The binder covers a largely helical surface of UPF0122 protein C1I91_17185 from Eubacteriales, where a hydrophobic patch rich in leucine and isoleucine runs beside a stretch of lysines and arginine. The starting design is a 73-residue minibinder that lays two helices against this surface.

Target: MNDRFEISLLLDYYMELLTEKQQDIMNMYYNDDFSLAEIAEINNTSRQAIHDLIKRCDKTLISYEEKLKLLEKSNIRKTKKNEIVEKLTNEYMLSKELVDDIDEMLEEIINS

Starting binder: SSDDAAEEAERPFEEIKEQLERLLRSTIRDQEAVARLLGDEAEPSLQRATERIPRILDRILARLRPAFRALAQ

A model of the two together, with the target as the first chain:
Amino acid sequence: MNDRFEISLLLDYYMELLTEKQQDIMNMYYNDDFSLAEIAEINNTSRQAIHDLIKRCDKTLISYEEKLKLLEKSNIRKTKKNEIVEKLTNEYMLSKELVDDIDEMLEEIINS
Amino acid sequence: SSDDAAEEAERPFEEIKEQLERLLRSTIRDQEAVARLLGDEAEPSLQRATERIPRILDRILARLRPAFRALAQ
């Protein structure tokens, strides 16, 4: 797994661990949709140098996730929340209005 | 008896309460780990957010307890 979407998710968790230069370039590429040529021009360097820097940052983000698992843990929390909500609905047959309110409050907590 | 019905309502509520508490403790633990990783400037804002979690849990439990008691009747 190393596609653009997956790296973009890791960036949301780990951006602040990158240097400021790395953050600027990764923001331009992943969030502002700048091309490698545009980023290279802004930074007075080659397209290949920008490509290599982005790939090194990608690997750094992957390494952080391997050690810290913040994205994985967030996904597990969402799965466990959904299991609780399903139990309230399907096992205990609580009203849809109540369960939807509780689900919204839980999402506020786990996404905060 | 009415004491038995109250105890039967309490068991499923306590089960759900324990699951919610585990989920929220895990959430708090992970947010604290992120704050330590990001440094001291992130901690006051994140600590204020995590102080909301127990209050939201109390609101959820206040809604759930009477709903489970109604089911036991």

All structures and binding effects here are computed, not measured. Each variant makes substitutions in the current lead, which at first is the starting binder.

Next to the current lead, the variant with L23→D, R59→M and F68→T is predicted to bind worse. In helix 1, D23 trades leucine's packing against target R77, K81 and I110 for a salt bridge to K80. In helix 2, M59 still meets target M105, but T68 loses the phenyl ring's contacts with target L88 and Y92. The new charge pair probably cannot repay the lost packing.

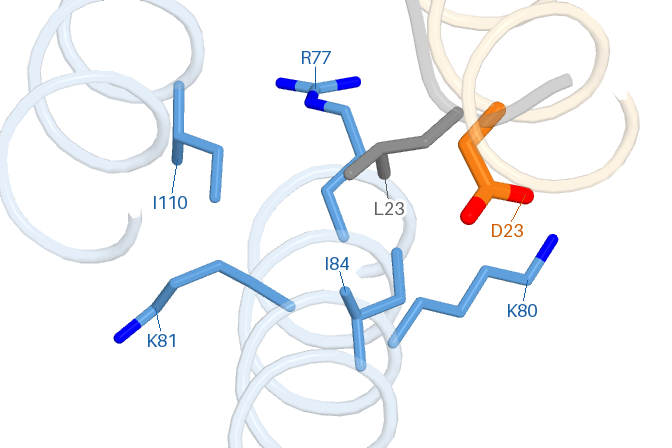
L23→D beside target R77, K80, K81 and I110, with the old side chain gray, the new one orange and target residues blue. Only one of the repeated predictions is pictured each time, with dashes for its possible hydrogen bonds; a bond that most other predictions lack is treated as absent in the text.

L20→Y is predicted to be unfavorable for binding. The tyrosine keeps leucine's contacts with target I84 and L106 and also reaches I102, while binder Q31 loses its hydrogen bond to target S112. A larger ring with a polar hydroxyl may sit poorly in this hydrophobic pocket, despite touching more of it.

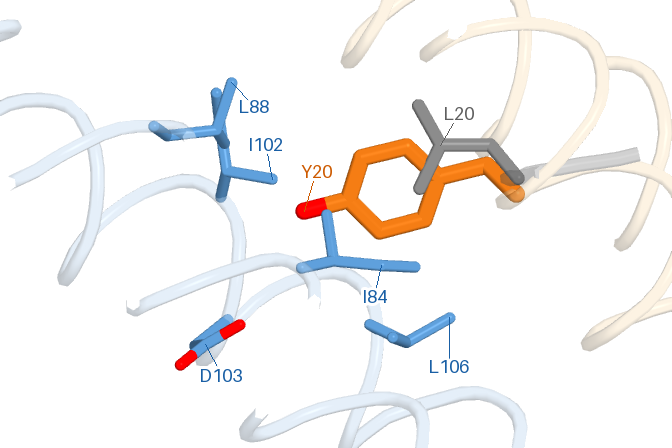
L20→Y among target I84, L88, I102 and L106.

Computationally, the binder carrying V34→K, R52→Q and L64→I binds comparably to the current lead. K34 stays against target L70, adding a salt bridge to E16 and a hydrogen bond to the Y13 backbone. Q52 gives up the salt bridge to target E108, and I64 keeps target I102 but loses L88. Gains and losses may cancel, and none of the substitutions is kept.

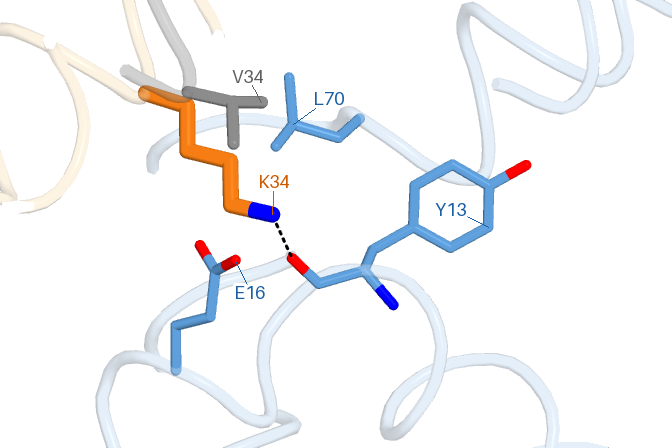
V34→K with target Y13, E16 and L70.

Checked in silico, L23→K with I56→V and R59→A looks like a large downgrade. K23 shifts onto target K80 and I84, bringing positive charge to an already basic stretch. The shorter V56 loses target E108, and A59 only grazes target M105. Repulsion and thinner packing could both contribute.

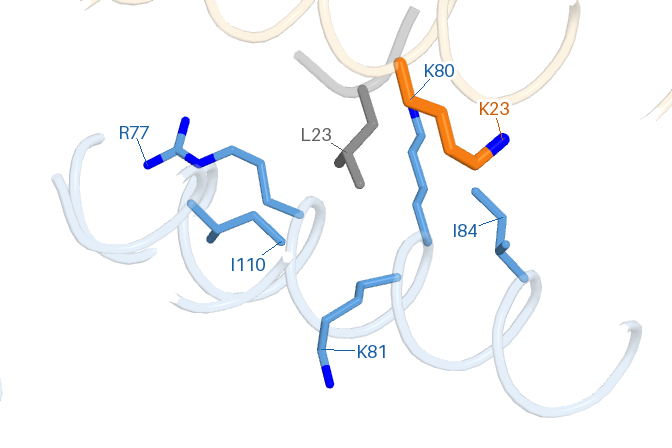
L23→K near target R77, K80, K81 and I84.

Q31→N, I60→L and F68→I versus the current lead: predicted equivalent, not kept. N31 loses the hydrogen bond to target S112. L60 covers target I102, M105 and L106 as isoleucine does, and I68 retains target Y92 while exchanging L88 for L94. Both helix 2 positions seem to tolerate a different hydrophobic shape.

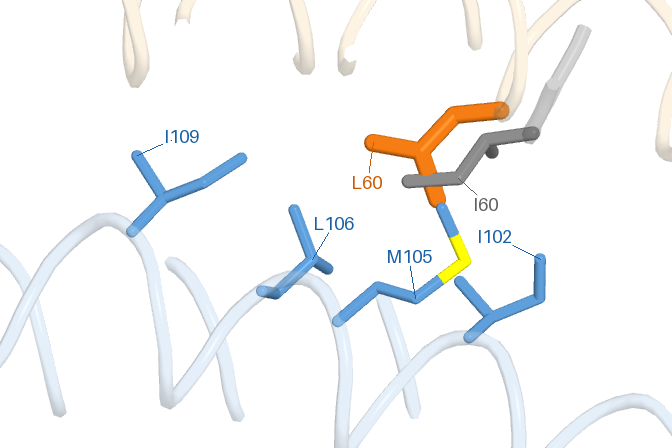
I60→L against target I102, M105 and L106.

Compared with the current lead, the variant with I16→K, L20→F and L23→Q is predicted to bind far worse. The original side chains form a hydrophobic stripe on helix 1, meeting target residues that include I84, L88, Y92, L106 and I110. The variant cannot be placed reliably, so its contacts are unknown. Adding charge, bulk and polarity together plausibly disrupts the stripe.

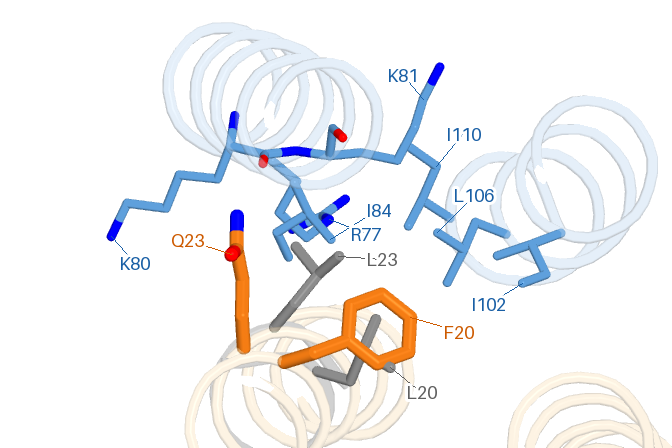
L23→Q and L20→F laid onto the current lead's pose, near target R77, I84, L106 and I110.

The combination of P12→S, Q19→A and I60→E is unfavorable for modelled binding. S12 and A19 preserve contact with target Y92 and I84, respectively. E60 still meets target I102 and M105 but loses L106, and nearby binder I56 and L64 lose some packing too. A carboxylate in the hydrophobic patch is the likeliest cause, though it is not tested alone.

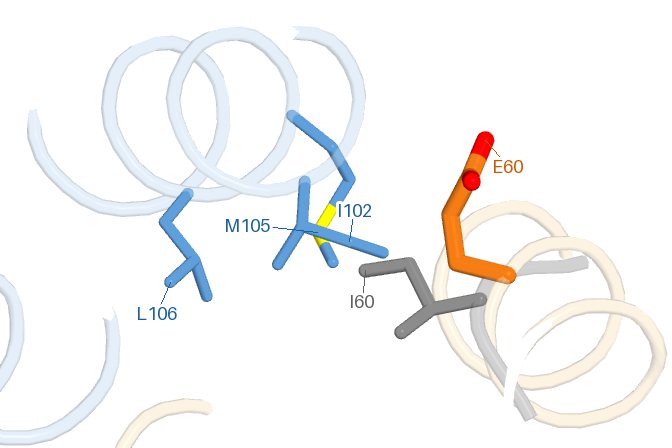
I60→E facing target I102, M105 and L106.

Computationally, the binder carrying P12→R, R29→E and L37→E binds better than the current lead. R12 keeps the contact with target Y92, and position 29 has no lasting contact either way. Where L37 rests on target L17 and L68, E37 meets L17 and Y64 and forms a salt bridge to K67. Binder S26 also gains hydrogen bonds to target R77. These polar contacts may explain the gain, but no single substitution can be credited. All three are carried forward.

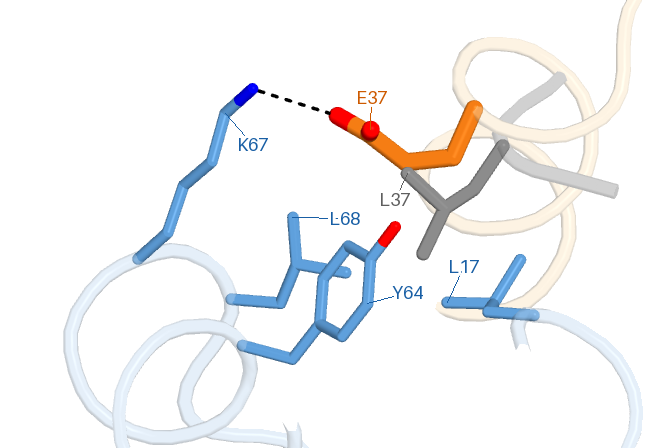
L37→E with target L17, Y64, K67 and L68.

Checked in silico, L23→I looks like an upgrade. Isoleucine keeps leucine's contacts with target R77 and K81 and adds K80, while binder T27 gains packing against target R77. Lysine and arginine have long hydrocarbon stems, and a side chain branched nearer the backbone may nest better among them. I23 joins the current lead.

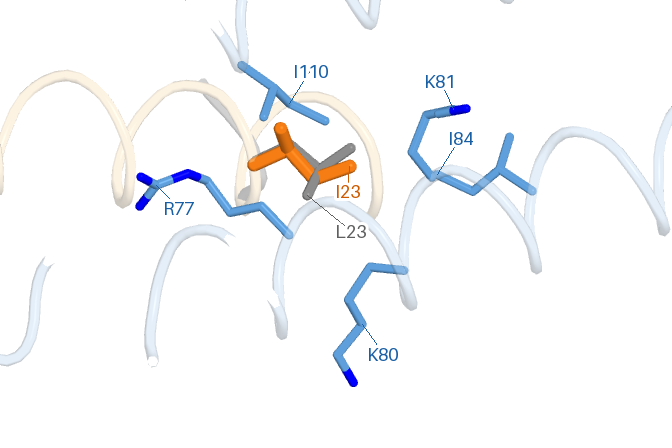
L23→I beside target R77, K80 and K81.

E10→D versus the current lead: predicted equivalent, not kept. Neither acid holds a target contact at this helix 1 position, which probably explains why shortening it matters little.

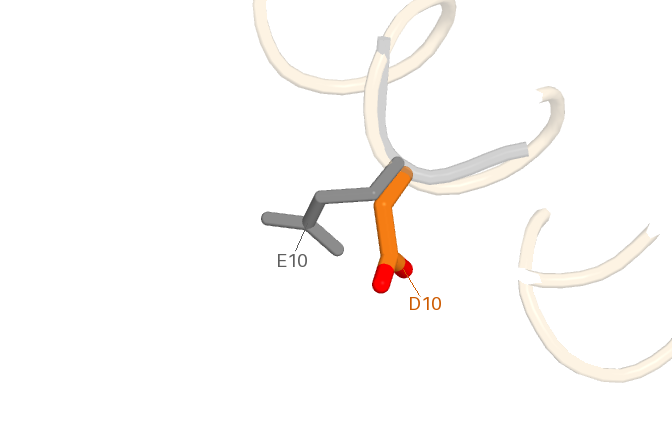
E10→D, with no target residue close enough to draw.

Next to the current lead, the E43→Q variant is expected to bind about equally well. This helix 2 residue has no stable target partner with or without its charge, and the lead stays unchanged.

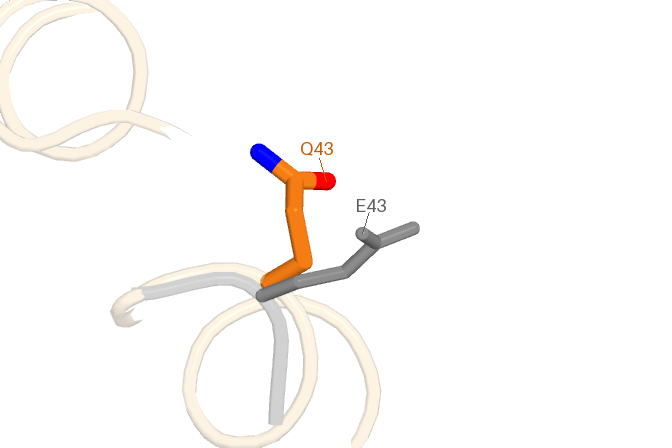
E43→Q, with no target residue within drawing range.

Together, R12→I, D30→F and R59→M are predicted to be strongly unfavorable. I12 still touches target Y92, but M59 scarcely reaches target M105. F30 lies against target Y13, L70 and R77, at the cost of aspartate's salt bridges to K73 and R77. Losing that charge pairing is a plausible main cause, although the other substitutions may share in it.

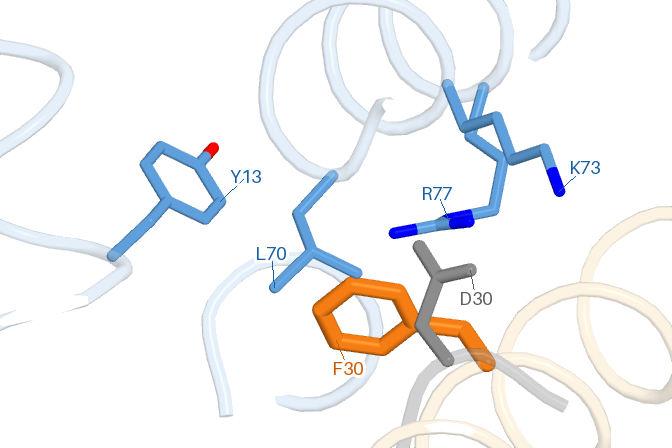
D30→F among target Y13, L70, K73 and R77.

Computationally, the binder carrying L38→Y binds less well than the current lead. Tyrosine keeps the contacts with target E16 and L17 and adds a hydrogen bond to the L17 backbone. However, binder V34 loses target E16, and binder E37 loses target L17. The ring may displace its helix 1 neighbors, costing more than the new bond returns.

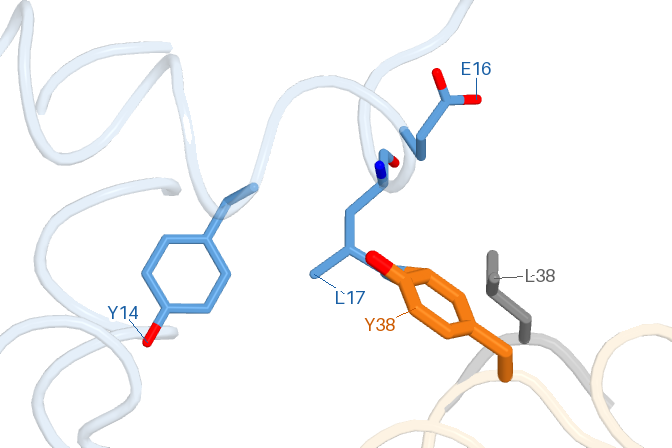
L38→Y next to target Y14, E16 and L17.

Checked in silico, L71→Q looks like a wash. Near the end of helix 2, glutamine maintains leucine's contact with target L94 and hydrogen bonds to the Y92 backbone, while binder A67 loses target L94. This edge of the interface seems to accept a polar group without rewarding it, and L71 stays.

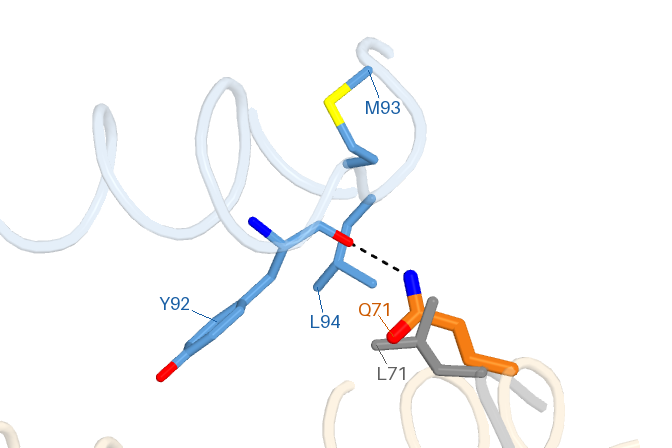
L71→Q with target Y92, M93 and L94.

E10→D, E43→Q and I53→V versus the current lead: predicted equivalent, not kept. Positions 10 and 43 again make no lasting contact. The smaller V53 loses target S112 but keeps I109, which may be the more useful partner.

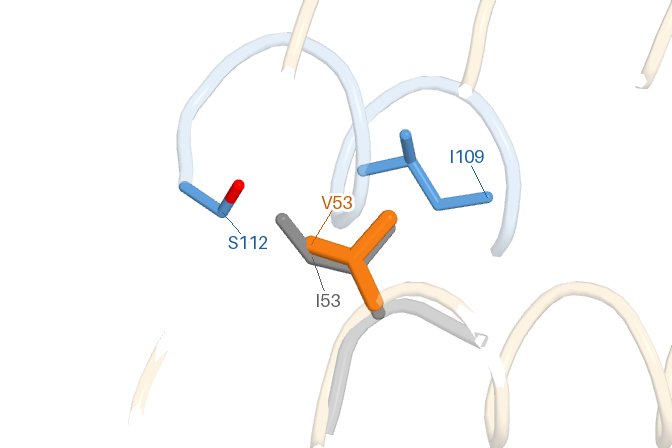
I53→V beside target I109 and S112.

Next to the current lead, the variant with I53→V alone is predicted to bind about equally well. Valine again holds target I109 and releases S112, which gains a hydrogen bond from binder Q31. The extra carbon of isoleucine appears dispensable, but the lead remains as it is.

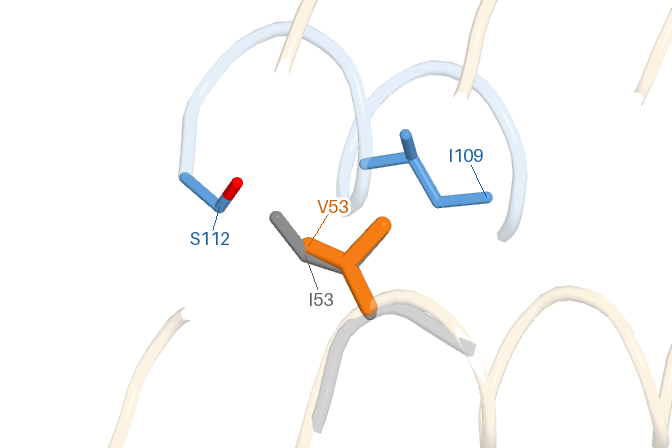
I53→V as a single substitution, with target I109 and S112.

The set I16→L, S26→Y and E37→M is strongly unfavorable for modelled binding. L16 keeps target I84 but loses L88 and Y92. Y26 forfeits serine's hydrogen bonds to target R77, and M37 swaps the salt bridge to target K67 for added packing on Y14 and L68. Helix 1 seems to loosen at several points, and the individual effects cannot be separated.

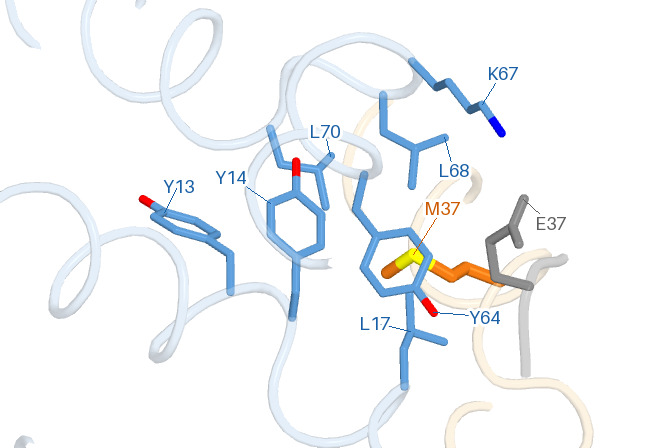
E37→M near target Y14, L17, K67 and L68.

The best design overall carries P12→R, L23→I, R29→E and L37→E. It is predicted to bind far better than the starting binder, with a confidently modelled interface.

Final binder: SSDDAAEEAERRFEEIKEQLERILRSTIEDQEAVARELGDEAEPSLQRATERIPRILDRILARLRPAFRALAQ

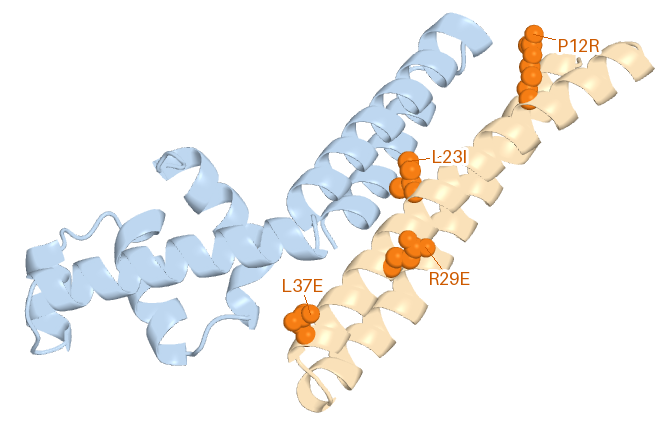
The final complex, with the target pale blue, the binder pale orange and side chains that differ from the start as orange spheres.

Against this target, the predictions favor a hydrophobic core flanked by matched polar contacts. Binder I16, L20, I56, I60, L64 and F68 cover the patch formed by target I84, L88, Y92, I102, M105, L106 and I109, and are best kept nonpolar. Along the basic stretch, isoleucine is the best residue tried at binder position 23. The favored design also has small hydroxyl side chains at 26 and 27 for target R77, an acid at 30 for target K73 and R77, and another at 37 for target K67, though the evidence for these comes from contacts and combined substitutions.

The predictions disfavor tyrosine at binder positions 20 and 38, along with variants that put charge at 16, 23 or 60 or replace the acids at 30 and 37 with hydrophobic residues. Positions 10, 43, 53 and 71 tolerate the changes tried. An added contact seems most likely to help when it leaves the neighboring ones intact.